The site on bacterial 50S ribosomal protein L30 poses a mixed chemical problem. Arginines and lysines surround a loop that exposes proline, isoleucine and a small polar serine, with a leucine nearby. A binder has to accommodate both positive charge and nonpolar surface within a small area.

Target: MILEITLTKSPIGRTPKHRQTVKTLGLRRLHQTVRHRETPAIIGMIRQVGYLLTVRRAPVGEADATG

Starting minibinder: DDEEDEKILKELRKEFKVILKSKDVFKDLEKWEEEVVKQIAKAPHSKAAKDIVEEVKDAAKKTDDKDLKEALEMLAEMLEDQIEEARKRQ

Structure prediction before any mutation:
């Protein structure tokens, strides 16, 4: 499974730990979308900062390269 | 038009200074950030957009509150990347 993760709310008003998690996910701009494989580490980060994100799950063969 | 977009960004720069003194700085910054990102997309080559980034960097340098300082540093980085990305689309 591929997770399409979009930063939909600003991290700047959040804790330093949550801001770092957003960076670790590779999210560098508001409204940016990144793709990650659905791993325990990625799921853990989403649980921590999910209130800032929109997440879509896609089968590996269905992954869309455009945002 | 370019003059209107420049004026809007100049007003947003002034609002930033007021927001830094507001009661709920982080909440006001979140709203402000959304509008700035929108305006950067419209006028990515605007000098006012670069001036906003410099204003945020300057505020981060002058801020004694470590949490606000780090937030402003991240905000500046995000806005720089926003400008760079928007320019790439043009």
């Amino acid at each position: 499974m591929i997770l399409e993760i979009t930063l939909t709310k600003s991290p700047i008003g959040r804790t330093p730990k949550h801001r770092q998690t957003v960076k670790t996910l590779g999210l560098r701009r508001l409204h940016q979308t990144v793709r990650h494989r659905e791993t325990p580490a990625i799921i853990g980060m989403i649980r921590q900062v999910g209130y800032l994100l929109t997440v879509r799950r896609a089968p590996v063969g269905e992954a869309d390269a455009t945002g | 038009d370019d003059e209107e977009d420049e004026k809007i960004l100049k007003e947003l720069r002034k609002e930033f200074k007021v927001i830094l003194k507001s009661k709920d700085v982080f909440k006001d910054l979140e709203k402000w950030e959304e509008e700035v990102v929108k305006q950067i997309a419209k006028a990515p080559h605007s000098k006012a957009a670069k001036d906003i980034v410099e204003e945020v960097k300057d505020a981060a340098k002058k801020t004694d509150d470590k949490d606000l300082k780090e937030a402003l540093e991240m905000l500046a980085e995000m806005l720089e990347d926003q400008i760079e990305e928007a320019r790439k689309r043009q």

All structures and outcomes here are computed, so treat them as plausible but untested. The binder meets the target with its second and fourth helices. Every mutation is in the binder, and each design is compared with the current lead, initially the starting sequence.

## Design 1: L29I and A71Y

Binder residues L29, in helix 2, and A71, in helix 4, both rest against target I12. What happens with a differently branched side chain at 29 and an aromatic ring at 71?

Prediction: Binding is expected to be far weaker, and the model finds no reliable placement. Crowding around target I12 is plausible, but neither mutation can be singled out.

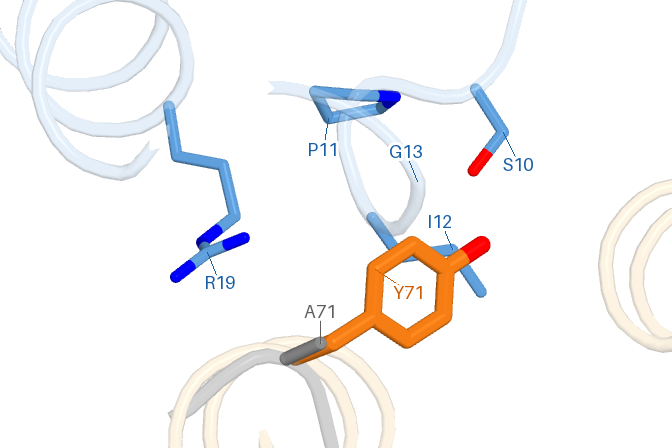
A71Y, overlaid on the earlier pose near target P11, I12 and G13, with the old side chain gray, the new one orange and target residues blue. Only one of the repeated predictions is pictured each time, with dashes for its possible hydrogen bonds; the discussion ignores those that don't recur across predictions.

## Design 2: A71E

How does glutamate fare in place of the binder alanine that touches target I12?

Prediction: This design ranks far lower, with no dependable pose. Both replacements for A71 are bigger than alanine, suggesting limited room, and this one also puts charge against a nonpolar surface.

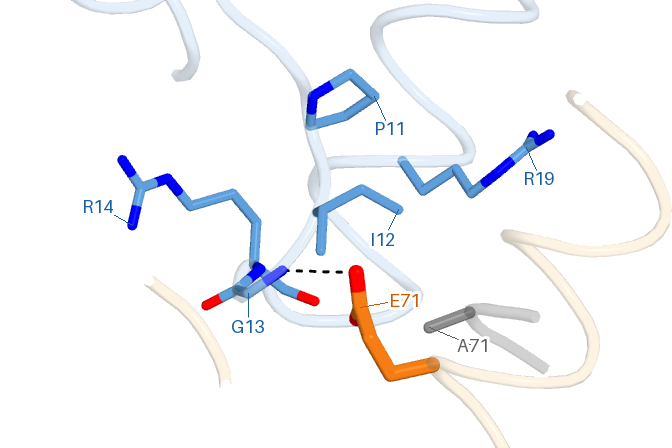
A71E near target I12, R14 and R19.

## Design 3: R13K and D64K

Binder R13, in helix 1, and D64, in a loop, make no lasting contact with the target. What does lysine at both do?

Prediction: The ranking is essentially unchanged. Neither lysine engages the target, which probably explains the tolerance, although binder E30 gains contact with target S10.

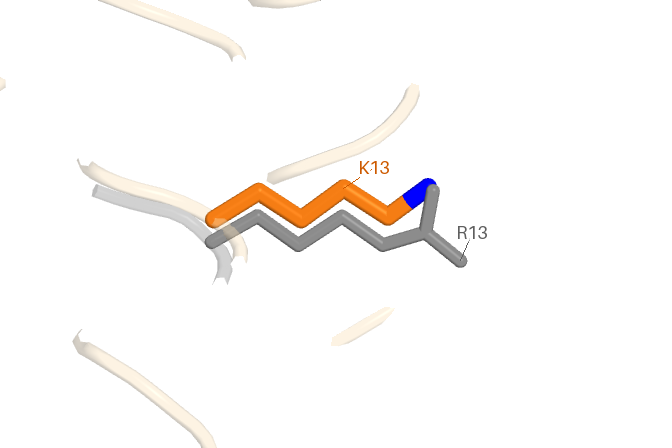
R13K, with no target residue close enough to draw.

## Design 4: E33N and M78Y

In helix 2, binder E33 hydrogen-bonds to target S10 and touches target L30. In helix 4, M78 lies against target P11 and R29. What follows from shortening the first and making the second aromatic?

Prediction: The modelled interaction gets much weaker, and no trustworthy pose emerges. Asparagine may fall short of the serine, or tyrosine may fit poorly; the pair cannot separate these possibilities.

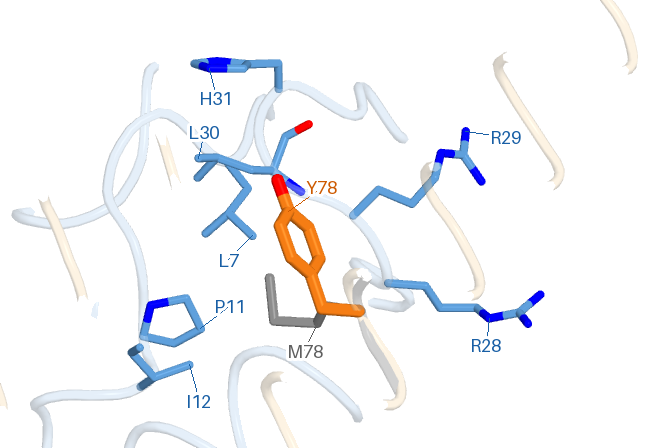
M78Y, overlaid on the earlier pose near target P11, R29 and L30.

## Design 5: E34S and D67Q

Binder E34, in helix 2, touches target L30 and hydrogen-bonds to target H31. D67, in helix 4, forms a salt bridge with target R19. What if both become neutral?

Prediction: The design ranks about level with the current lead. S34 only grazes its former partners, Q67 holds no contact, and binder E30 picks up target S10. The lost interactions appear dispensable in this setting.

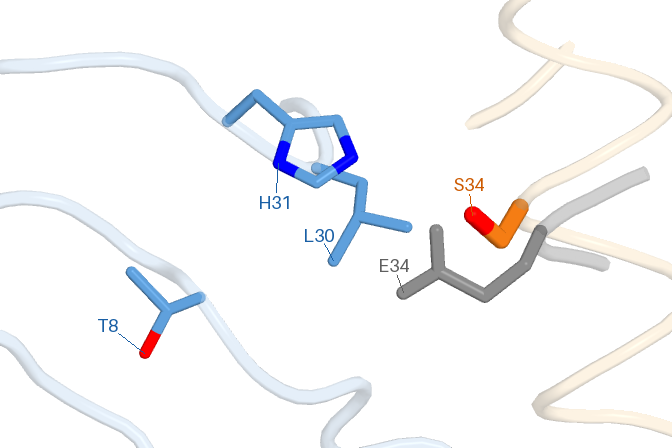
E34S near target L30 and H31.

## Design 6: E33K

What does reversing the charge do at binder E33, the partner of target S10 and L30?

Prediction: The variant is predicted to bind far worse and cannot be placed with confidence. A flexible, positive lysine may be a poor substitute in the serine hydrogen bond, especially facing an already positive surface.

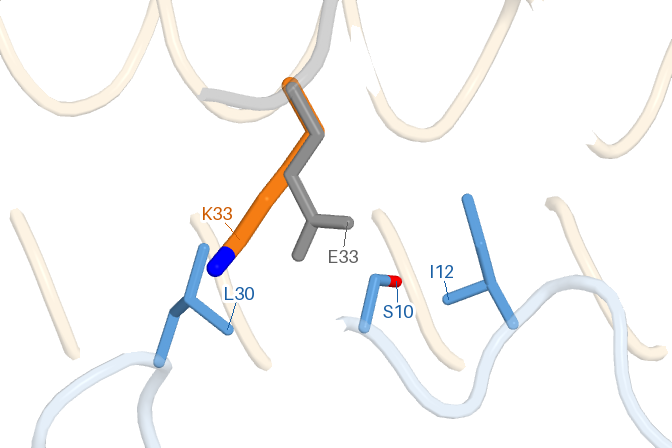
E33K, overlaid on the earlier pose near target S10, I12 and L30.

## Design 7: M74D

Binder M74, in helix 4, lies against target P11, R19 and K23. How does a short acid compare?

Prediction: The modelled interaction gets weaker. D74 forms salt bridges with target R19 and K23, but the proline contact goes, as does binder D67's bridge to target R19. The new charge pairs apparently cannot repay the loss of methionine's nonpolar fit.

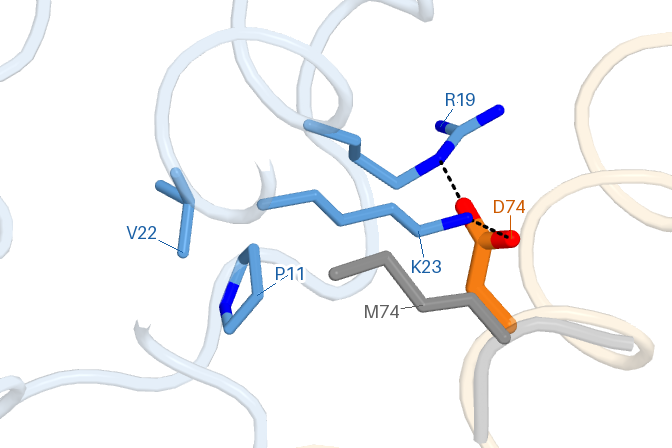
M74D near target P11, R19 and K23.

## Design 8: E77D

Binder E77, in helix 4, forms a salt bridge with target K23. What happens when it is one carbon shorter?

Prediction: Expected binding stays about the same. D77 no longer holds the lysine, so this bridge probably contributes little, as is common for charge pairs exposed to water.

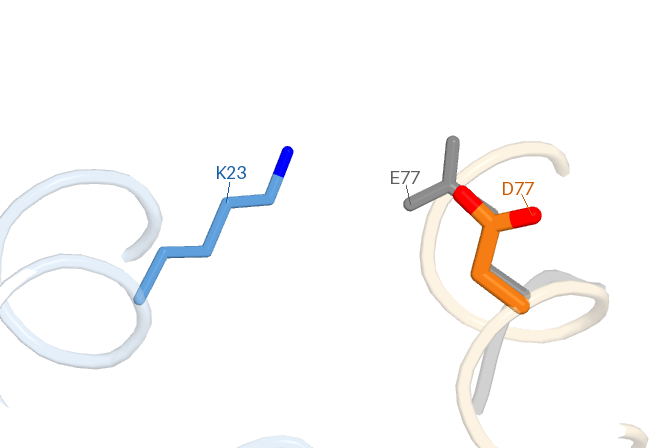
E77D near target K23.

## Design 9: E30G and D67N

Binder E30, in helix 2, forms a salt bridge with target R14, and D67 forms one with target R19. What comes of substituting glycine and asparagine?

Prediction: The pair is predicted to strengthen binding, and this design becomes the current lead. G30 only brushes target S10, while N67 touches target P16 and hydrogen-bonds to R19. Binder E33 and E34 settle against target S10, with E34 now bonding to its backbone instead of to target H31. Binder A71 loses target I12, and E77 loses target K23.

Removing a side chain may let helix 2 sit closer to the serine, or asparagine may suit its surroundings better. Neither mutation is tested alone, and both carry forward.

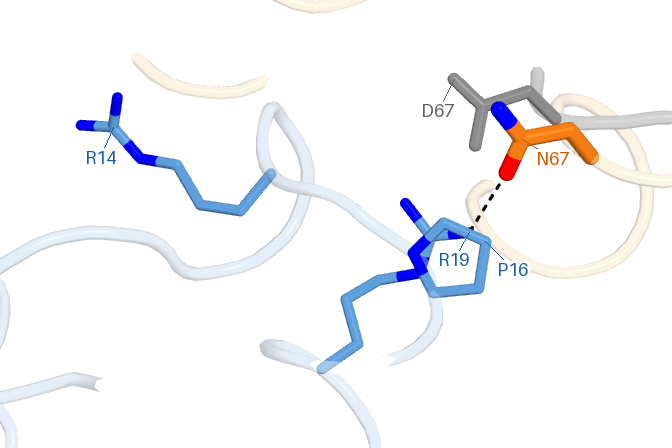
D67N near target R14, P16 and R19.

## Design 10: E34Q

Binder E34 now touches target S10 and L30 and hydrogen-bonds to the serine's backbone. How does an amide of similar size perform?

Prediction: It ranks lower. Q34 keeps only target L30, while binder E33 loses packing against target S10 and M78 loses a contact with target I12. The carboxylate is probably the better acceptor for the backbone bond. That bond was absent when E34S was tolerated in design 5.

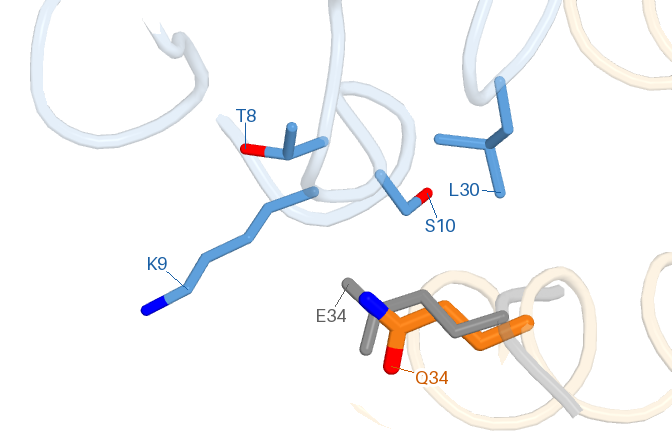
E34Q near target K9, S10 and L30.

## Design 11: E70H

In the current lead, binder E70 in helix 4 forms salt bridges with target R19 and K23. What does histidine do here?

Prediction: There is little change in modelled binding. H70 leans on target R19 and hydrogen-bonds to it, binder A71 also meets that arginine, and E77 regains target K23. These contacts seem to offset the lost bridges, and the lead stands.

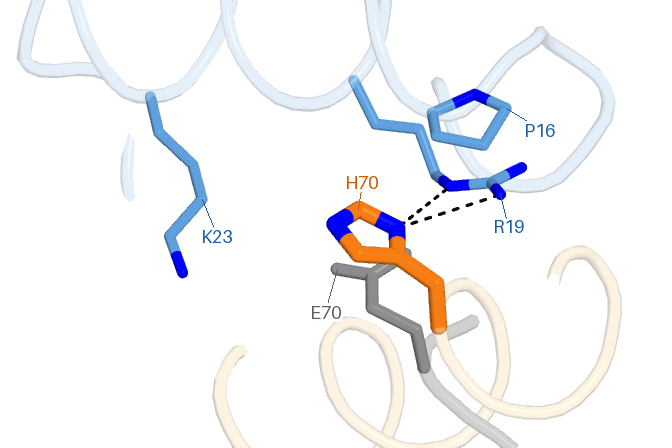
E70H near target P16, R19 and K23.

## Design 12: F26Y and E34I

Binder F26, in helix 2, covers target G13, while E34 holds the target S10 backbone and touches target L30. What if the first gains a hydroxyl and the second turns nonpolar?

Prediction: Together they are predicted to weaken binding. Y26 still covers the glycine, but I34 loses the serine and hardly reaches the leucine. Binder E33 and M78 shed the same contacts as in design 10, though E77 gains target K23 and D81 gains target R28. The missing backbone bond is a likely cause, but tyrosine may contribute.

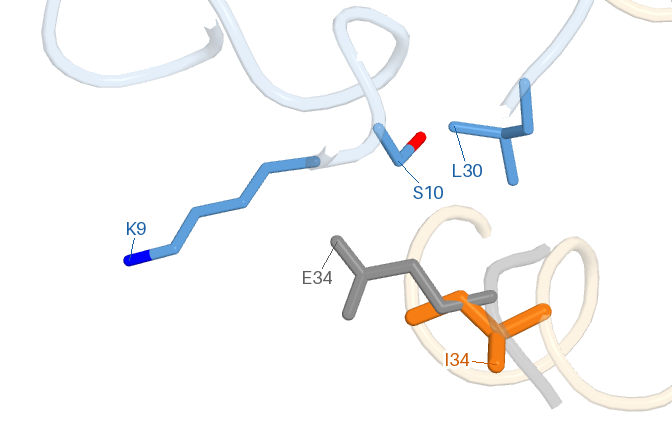
E34I near target K9, S10 and L30.

## Design 13: M74Y

Binder M74 now contacts target P11, I12, R19 and K23. How does tyrosine fare in that space?

Prediction: The design is expected to bind worse. Y74 touches the same residues and binder E77 regains target K23, but M78 loses target I12. The contacts explain little; given M74D as well, the position may need a side chain both nonpolar and flexible.

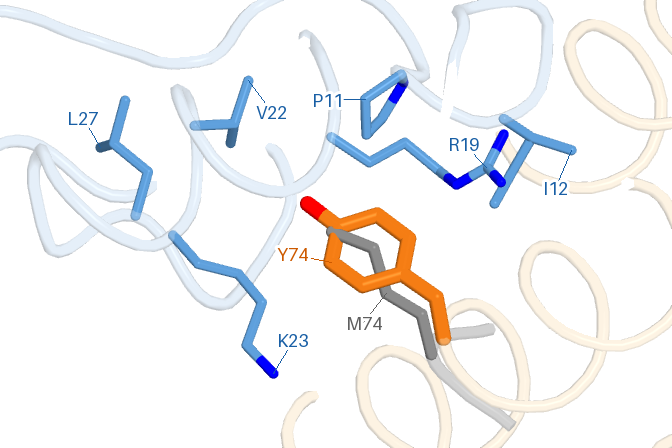
M74Y near target P11, I12, R19 and K23.

## Design 14: D81W

Binder D81, in helix 4, sits against target R29. What happens with tryptophan in its place?

Prediction: The ranking falls sharply. W81 touches both target R28 and R29, while binder M78 loses target I12. The bulky ring may disturb neighbouring packing, and it removes a negative charge beside the arginines.

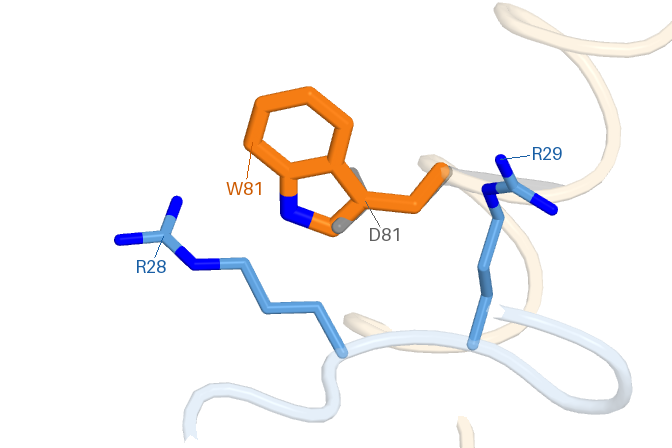
D81W near target R28 and R29.

## Design 15: E33H

Binder E33 hydrogen-bonds to target S10 and rests against it and target L30. What does histidine make of this position?

Prediction: The modelled interaction gets stronger, and E33H joins the current lead. H33 preserves those contacts and adds target I12, while binder M78 trades target I12 for R28. Unlike lysine, histidine offers a compact, mostly neutral ring, which plausibly lets it bond to the serine while covering nonpolar neighbours.

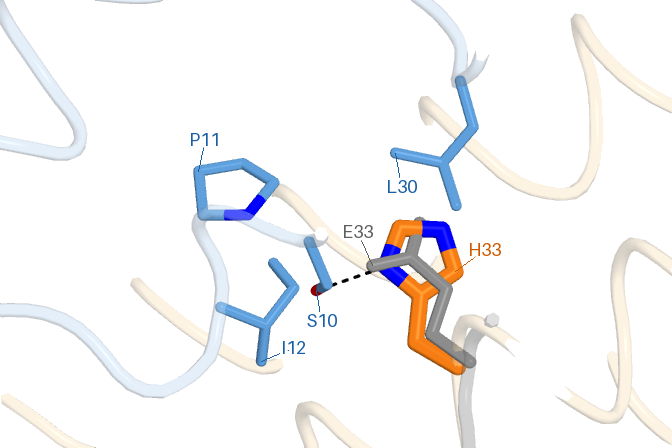
E33H near target S10, I12 and L30.

## Design 16: D1S

Binder D1, in the loop at the start of the chain, has no persistent target contact. What does serine do there?

Prediction: The design ranks higher, and D1S is kept. S1 also stays clear of the target, so contacts do not explain the gain.

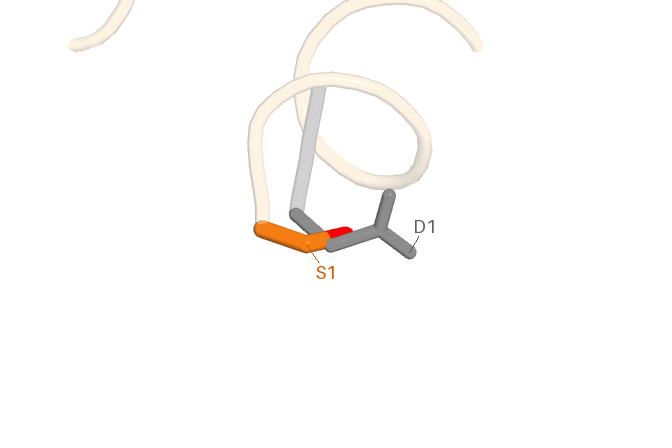
D1S, with no target residue close enough to draw.

## What this target wants

The best design carries D1S, E30G, E33H and D67N. It is predicted to bind far better than the starting design, with a confidently modelled interface.

Final sequence: SDEEDEKILKELRKEFKVILKSKDVFKDLGKWHEEVVKQIAKAPHSKAAKDIVEEVKDAAKKTDDKNLKEALEMLAEMLEDQIEEARKRQ

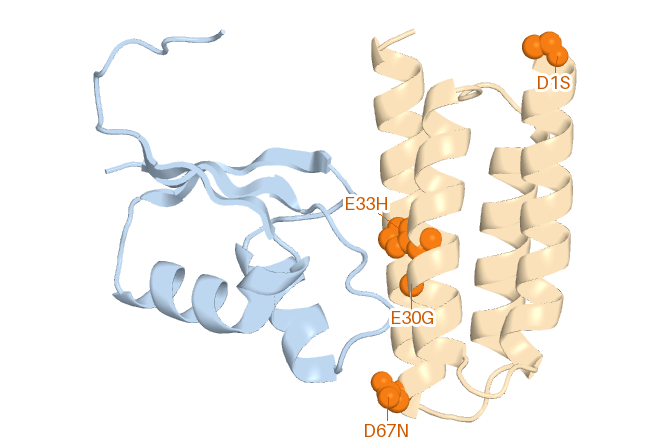
The final complex, with the target pale blue, the binder pale orange and side chains that differ from the start as orange spheres.

The predictions favor nonpolar cover over target P11, I12 and G13, supplied by binder F26, L29, M74, L75 and M78. Flexible methionine suits position 74, and small alanine suits 71. Around target S10, they favor histidine at binder 33 for bonding and packing, and glutamate at 34 for the backbone hydrogen bond. Glycine at 30 and asparagine at 67, the latter facing target P16 and R19, are supported as a pair.

In the final model, binder D81 forms salt bridges with target R28 and R29, E85 forms one with target R29, and Q82 bonds to the target L30 backbone. Of these, only D81 is tested. The bridges from binder 70 and 77 appear optional.

The predictions argue against larger residues at binder 71, lysine at 33, aspartate or tyrosine at 74, tryptophan at 81, and giving up the backbone bond at 34. Despite the target's positive charge, they favor close fit and well-placed hydrogen bonds over simply adding acids.